The binder covered a patch of nitrous-oxide reductase, a bacterial copper enzyme, made of several strands and their adjoining loops. Aromatic and aliphatic side chains filled the middle of this surface, with charged residues around its edge.

Target sequence: MGEPHYAQALPADVLKDKVAKIYPIEKNHHPDAVKSEKDARVERRGNEVHVYMTAIRSHFTPDNIEGIQVGDTVYFHVTNLEQDWDIPHGFAVFGSENAELLIMPGETKTLKWLPKKVGVYPFYCTDFCSALHQEMQGYVRVSEPGANVPISYGTGK

Starting binder, a helical miniprotein of 88 residues: MSFEEFFRIGKEEISPEVLERALERGREELRRRGIRVSEEALERVAIWMLMIYKRARGSVDSEEANDIALGLTEALAVDPVIRRLLGL

Folding the sequences together gives this model.
């Protein structure tokens, strides 16, 4: 048996580097996952609007969404991109009933939202995640039915 | 930034005209729905929503404040998370 010295010639930091860190998103096979902030998007499919959103400490992407109308069914597909396994994020849309997600690192979860009235509705992180928790927020504008406002959204980047 | 500091900053950054438009429309909508909240609670929700919008868009005007006021009445009526955060 070789002495431990062969194995222990490497410092602890080097040994950590050689055991490749598996980031949580690498295990996500969810069909609605958003694996990078650059892939975040909003897609209209008739009366359905699909929001492919990322959550990571200090922001959601997209952080502002327009072109939704009363009568739409909105699906928020939220992916937590945190690389640390212990940083969850919450998600809720202001004015929605019983809607609140808890999304663990690397997970994708979906909130279904049926806006019933015109207005600007905030969305926000509902979980205790950091001192920046209160800055994780954005809005959705809901227009009159038939206004046919085109979908538009900002990534904040 | 703390929630209380966010409100303090919002009172300074949101023009009084825009804030009053949101409050006026919000009072009207709450009255129509028969919902009673304190003026302080209404003001805090209005400032929060106006600040979210302003931070995302760079500005907020009175027509946008009107749309924001519509959203805030729904929140005060049905959102238990927001009601809890505001002490309602």
């Amino acid at each position: 048996m070789g002495e431990p010295h062969y194995a222990q010639a490497l410092p602890a930091d080097v040994l950590k580097d050689k055991v490749a860190k598996i980031y949580p998103i690498e295990k996500n096979h969810h069909p609605d996952a958003v694996k990078s902030e650059k892939d975040a998007r909003v897609e209209r499919r008739g009366n359905e609007v699909h929001v492919y959103m990322t959550a990571i400490r200090s922001h959601f992407t997209p952080d502002n969404i327009e072109g939704i109308q009363v009568g739409d069914t909105v699906y928020f597909h939220v992916t937590n991109l945190e690389q640390d396994w212990d940083i969850p994020h919450g998600f809720a849309v202001f004015g929605s009933e019983n809607a609140e997600l808890l999304i663990m690192p690397g997970e994708t979860k979906t909130l279904k939202w049926l806006p019933k009235k015109v207005g600007v509705y905030p969305f926000y992180c509902t979980d205790f995640c950091s001192a920046l928790h209160q800055e994780m927020q954005g809005y959705v504008r809901v227009s009159e039915p038939g206004a046919n406002v085109p979908i538009s959204y900002g990534t904040g980047k | 930034m703390s929630f209380e500091e966010f409100f303090r900053i919002g009172k300074e950054e949101i023009s009084p005209e825009v804030l009053e438009r949101a409050l006026e429309r919000g009072r009207e909508e709450l009255r129509r729905r028969g919902i009673r909240v304190s003026e302080e609670a209404l003001e805090r929700v209005a400032i929060w929503m106006l600040m979210i919008y302003k931070r995302a868009r760079g500005s907020v005007d009175s027509e946008e404040a009107n749309d924001i006021a519509l959203g805030l009445t729904e929140a005060l009526a049905v959102d238990p998370v927001i009601r809890r955060l505001l002490g309602l």

All structures were predicted, and every binding outcome was computed from them rather than measured. Initially, binder helix 3 lay across target F94, P122 and Y139, helix 4 ran along target V118 to Y121, and helix 5 reached target Y124. Each variant was made from the parent, the best design up to that point.

If the binder took on A75→R, its engagement with the target was predicted to be severely impaired. A75, in helix 4, had rested against target F94, and the arginine variant could not be placed reliably. A long, charged side chain probably had no room where a methyl group met an aromatic ring.

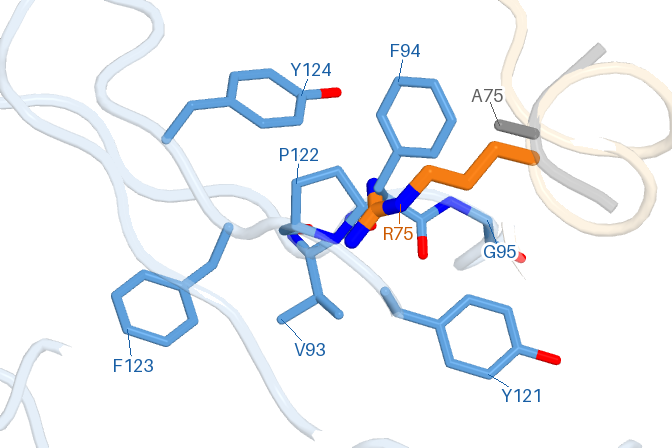
A75→R overlaid on the parent's pose near target F94, Y121 and Y124, with the old side chain gray, the new one orange and target residues blue. Only one of the repeated predictions is pictured each time, with dashes for its possible hydrogen bonds; a bond that most other predictions lack is treated as absent in the text.

The binder was changed by M49→E and V78→I, and a large predicted impairment followed. M49 in helix 3 had contacted target F94 and P122, while V78 in helix 4 met target G95 and E97. No dependable complex emerged. Burying a carboxylate against nonpolar rings seemed the likelier problem, although the substitutions were not separated.

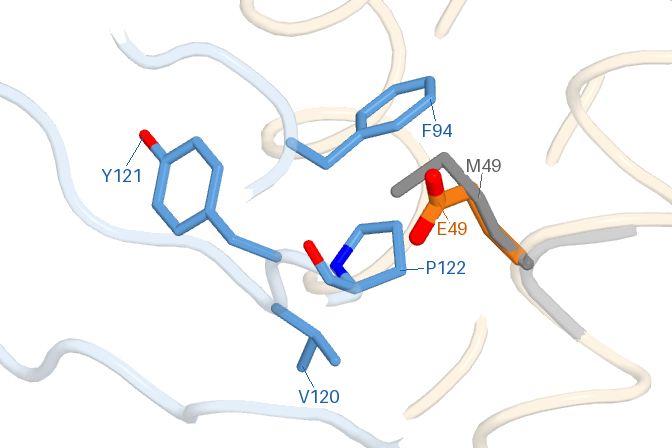
M49→E overlaid on the parent's pose beside target F94 and P122.

The variant with I52→P and I68→L had impaired predicted binding and an uncertain pose. I52 had sat against target P122, Q137 and G138, and I68 against target V120. Proline lacks the amide hydrogen that a helix needs and may have distorted helix 3, but the leucine could also have contributed.

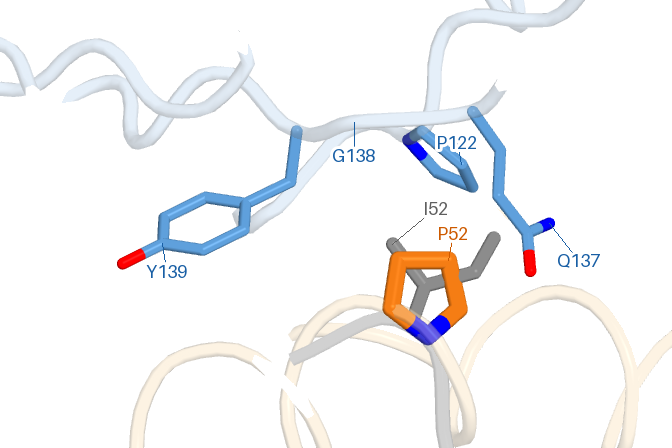
I52→P near target P122, Q137 and G138.

With E64→D and I82→F, the modelled result was an improvement in binding. In helix 4, E64 had only grazed target R141, whereas the shorter D64 formed a salt bridge with it. In helix 5, I82 had contacted target F94 and Y124, while F82 merely brushed Y124. The salt bridge was a plausible source of the gain, though neither change was tested alone. This variant became the parent.

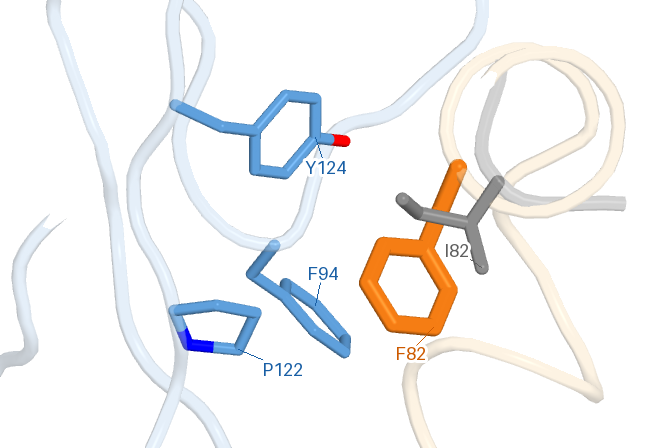
I82→F beside target F94, P122 and Y124.

Y53→D was expected to weaken engagement greatly. From helix 3, the tyrosine had lain against target V120, Y139 and R141 and hydrogen-bonded to R141. Aspartate offered a charge complementary to that arginine, yet no reliable pose was found, suggesting that the ring's bulk and reach mattered more.

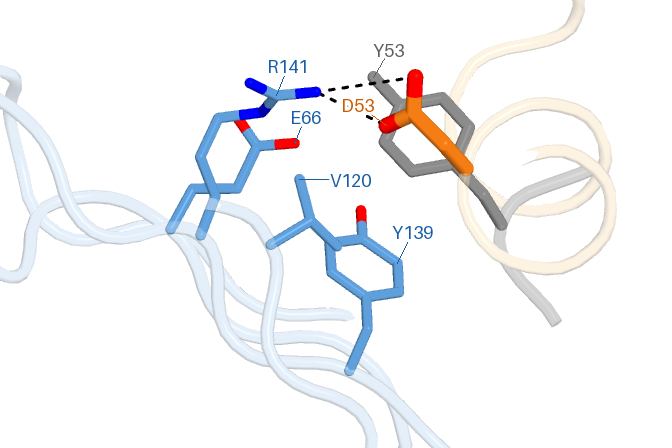
Y53→D among target E66, V120, Y139 and R141.

After R57→D, the calculation showed a large impairment. R57, in helix 3, had formed a salt bridge with target E66 and leaned on target Y139. The variant's placement was uncertain, but a short acid would presumably lose both interactions and repel E66.

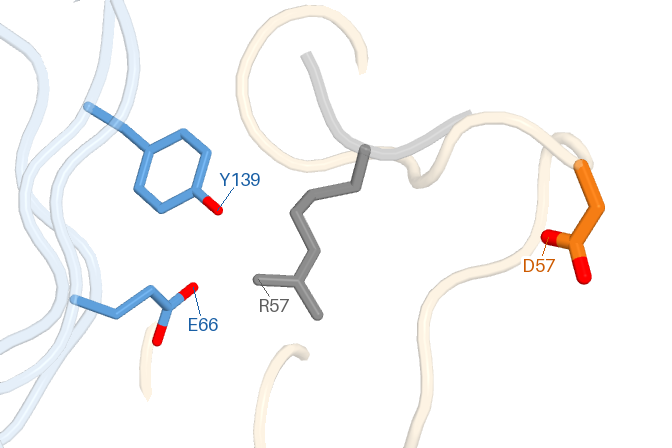
R57→D overlaid on the parent's pose near target E66 and Y139.

In predicted binding, the Y53→E variant was strongly impaired. Glutamate reached farther than aspartate but likewise gave no trustworthy complex. Neither acid could supply the tyrosine's flat surface against target V120 and Y139, and both may have been disfavored by nearby target E66.

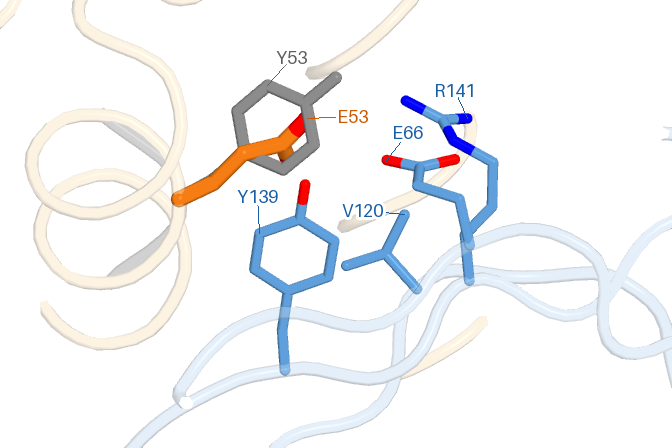
Y53→E overlaid on the parent's pose among target E66, V120, Y139 and R141.

When the binder took on E74→N, the result was a large computed loss of binding. E74 in helix 4 had lain against target K117 and Y121, and without it the pose was unresolved. Asparagine was probably too short to keep these contacts, and it removed a negative charge near the lysine.

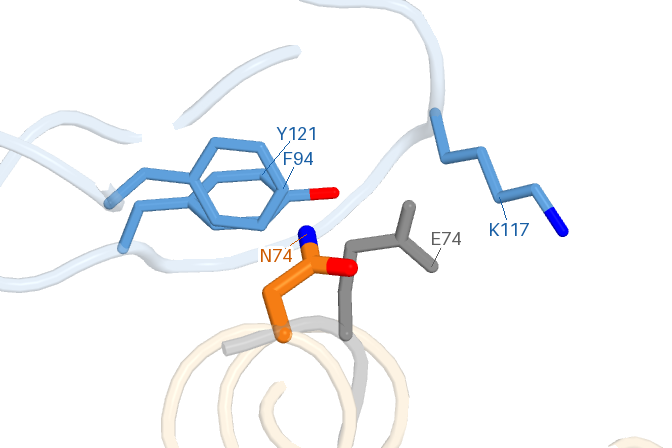
E74→N overlaid on the parent's pose near target F94, K117 and Y121.

With D67→E and G71→M, both in helix 4, engagement was predicted to fall sharply. D67 had made a salt bridge with target R141 and a backbone-to-backbone hydrogen bond with target V120, whereas E67 only skimmed target V118 and G119. G71 had lightly touched target G119 to Y121, and M71 now pressed on target F94 and Y121. The binder shifted, W48 and A56 gaining contacts while Y53 lost target Y139. The methionine may have wedged the helix out of position, though its effect was not isolated.

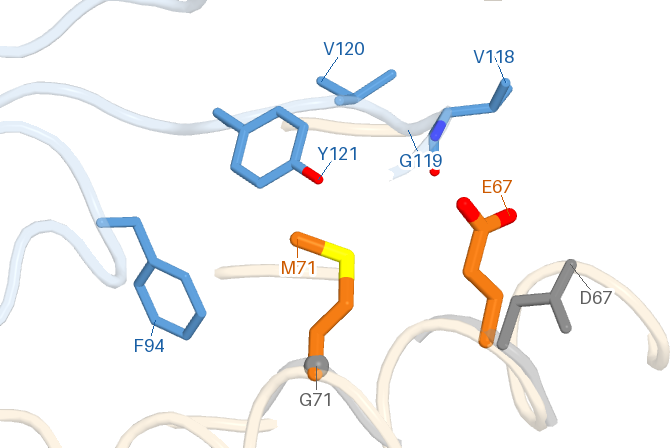
D67→E and G71→M near target F94 and V118 to Y121, with the parent overlaid on the new pose.

G71→V alone brought a large predicted impairment and left the binder without a well-defined position. Glycine had allowed helix 4 to pass close to target G119 to Y121, and a branched side chain probably obstructed that approach.

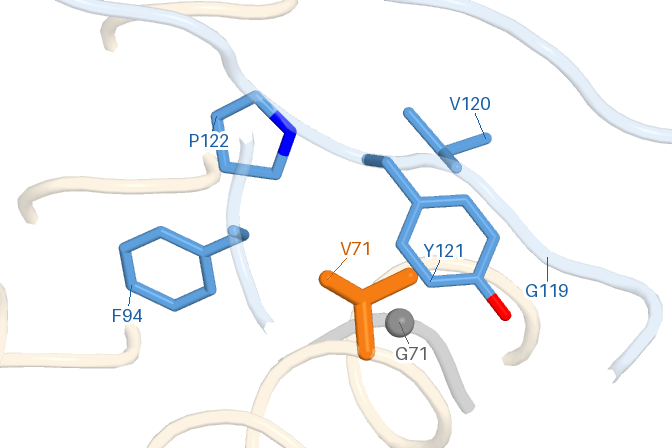
G71→V facing target F94 and G119 to P122.

The G71→P variant was also heavily impaired in the model, with no credible pose. Like methionine and valine, proline added bulk where the target seemed to leave no space, and it may have bent the helix as well.

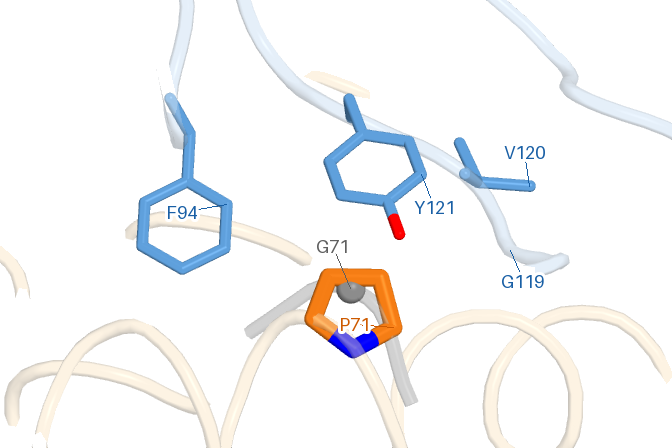
G71→P facing target F94 and G119 to Y121.

The computed result of D79→G was a large loss of binding. In the parent, D79 contacted target F94 from the loop between helices 4 and 5, while glycine only grazed target G95. Binder M1 and F6 gained contacts with target Q134, but R57 came close to the like-charged target R141. Glycine may have loosened the loop besides uncovering part of F94.

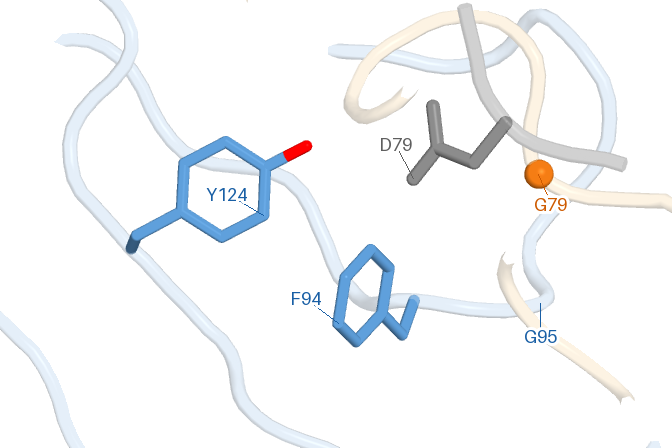
D79→G near target F94, G95 and Y124.

If the binder took on R33→W, its engagement was expected to be greatly impaired. R33, in helix 2, had sat near target K117, an apparently unfavorable pairing of positive charges. Removing it nevertheless left no reliable complex, and the contacts did not explain why.

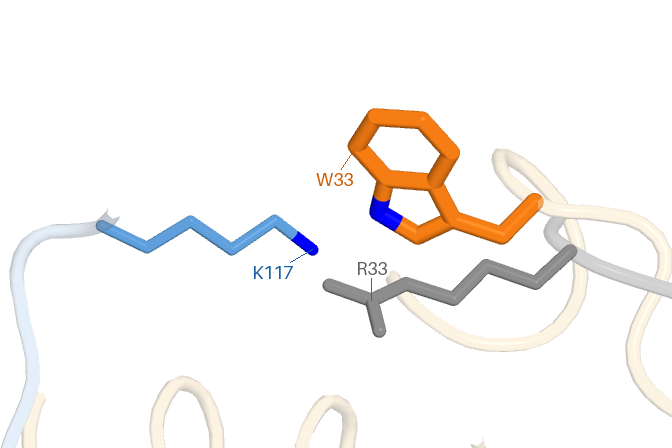
R33→W near target K117.

The binder was changed by L42→V, and a large predicted enhancement followed. Neither residue at this helix 3 position touched the target consistently. Elsewhere, binder W48 gained a contact with target P122, Y53 a hydrogen bond to target E66, and M1 a backbone hydrogen bond to target E135. The smaller side chain may have subtly adjusted how the helices sat together. This variant became the parent.

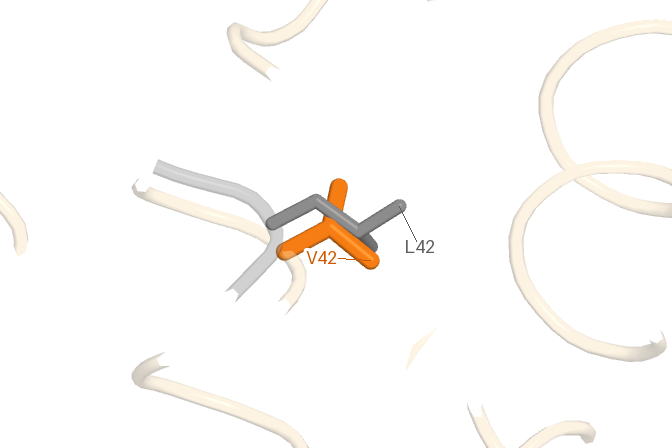
L42→V, with no target residue close enough to be drawn.

Predicted binding of the I68→F variant was far weaker. I68 in helix 4 had met target V120 in a compact aliphatic contact. With phenylalanine the pose became uncertain, suggesting that the site required a particular shape as well as hydrophobicity.

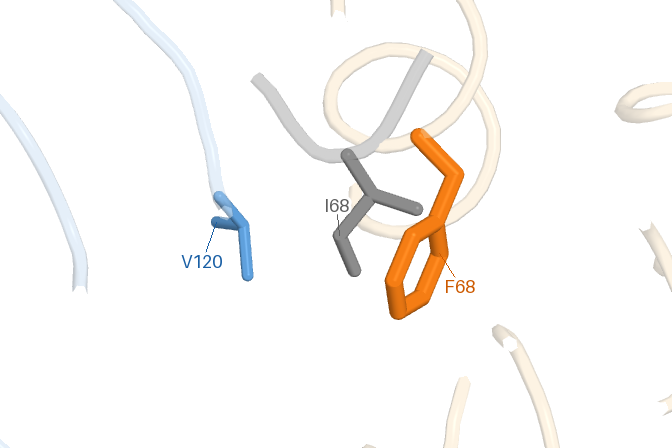
I68→F beside target V120.

With F6→E, the modelled result was a loss of binding. F6 in helix 1 had only brushed target Q137. The glutamate contacted target Q134 instead, and the backbone hydrogen bond from binder M1 to target E135 disappeared. An added acid near E135 may have displaced the binder's N-terminus.

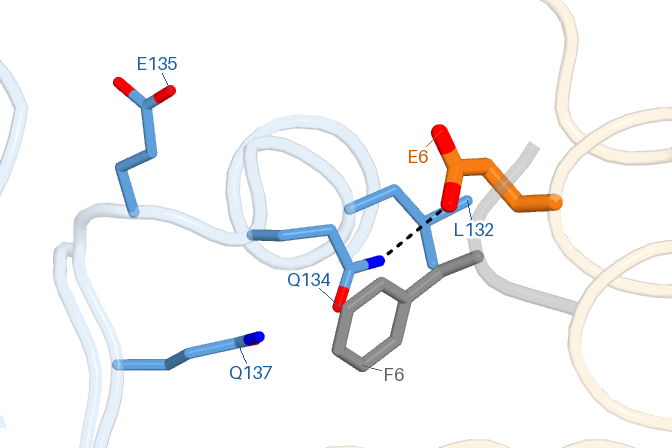
F6→E near target L132, Q134, E135 and Q137.

Together, M49→I and R57→M were predicted to impair engagement severely, and the variant could not be positioned with confidence. In the parent, M49 contacted target P122, while R57 hydrogen-bonded to target N64, Y139 and S152 and paired with target E66. Methionine could not sustain that polar network, a likely cost, although branching at position 49 may have added to it.

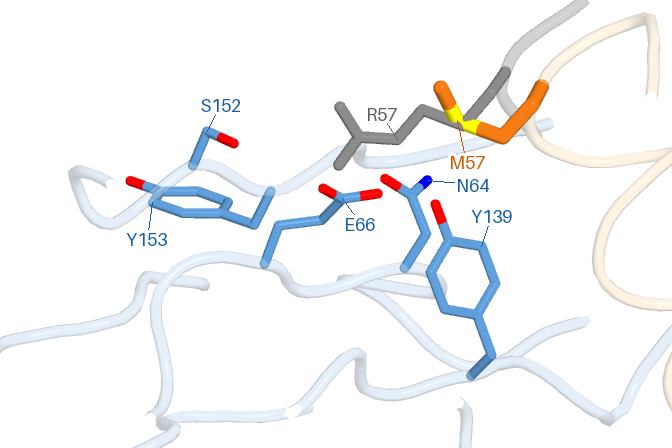
R57→M among target N64, E66, Y139, S152 and Y153.

I68→V combined with F82→I, which restored the starting residue there, produced a large computed impairment. Both positions kept their partners, target V120 and F94 respectively, with smaller side chains. Binder M49 and I52 picked up contacts, but W48 lost target P122, I52 lost target Y139, M1 lost its hydrogen bond and R57 approached target R141. The smaller residues may have let the interface settle differently, but their individual effects remained unknown.

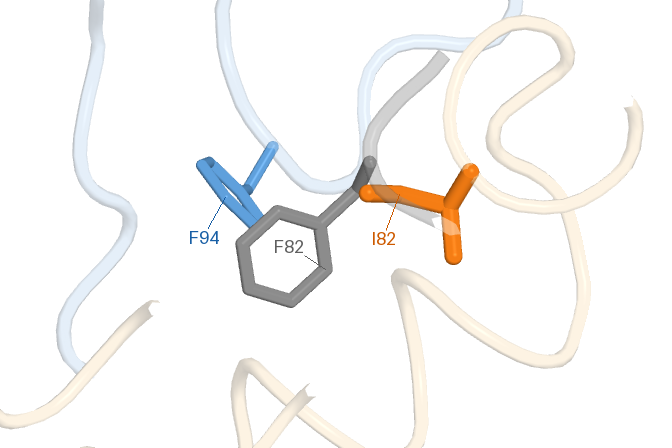
F82→I beside target F94.

The best design was the L42→V variant, which also carried E64→D and I82→F. Its interface was confidently modelled, and its predicted binding was far better than that of the starting binder.

Final binder: MSFEEFFRIGKEEISPEVLERALERGREELRRRGIRVSEEAVERVAIWMLMIYKRARGSVDSEDANDIALGLTEALAVDPVFRRLLGL

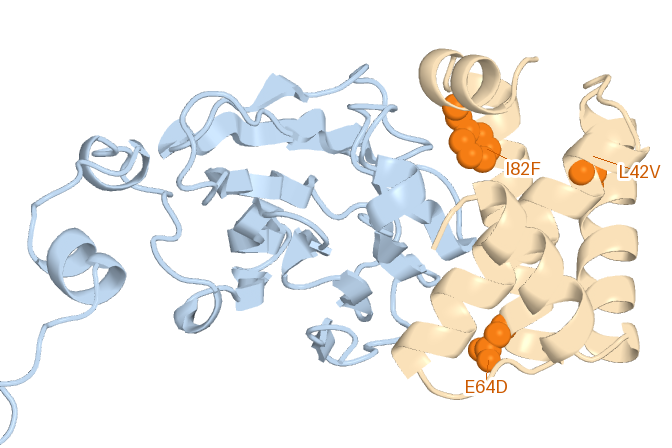
The final complex, with the target pale blue, the binder pale orange and the side chains that differ from the start as orange spheres.

On this target, the predictions favored nonpolar cover over F94, P122 and Y124, supplied by binder W48, M49, A75, V81, F82 and L85, with I52 against target Y139. Binder helix 4 appeared to need a close fit: glycine at 71, alanine at 75 and isoleucine at 68 against target V120. Around this core, the favored design placed Y53 against target V120 and Y139 with hydrogen bonds to E66 and R141, R57 opposite target E66, D64 and D67 opposite target R141, and E74 beside target K117 and Y121. It also kept D79 in the loop, F6 and R33 at the margins, and valine at 42, away from the interface.

The predictions argued against added bulk at binder positions 68, 71 and 75, acids at 6, 53 and 57, proline within the contacting helices, and shorter side chains at 74 and 79.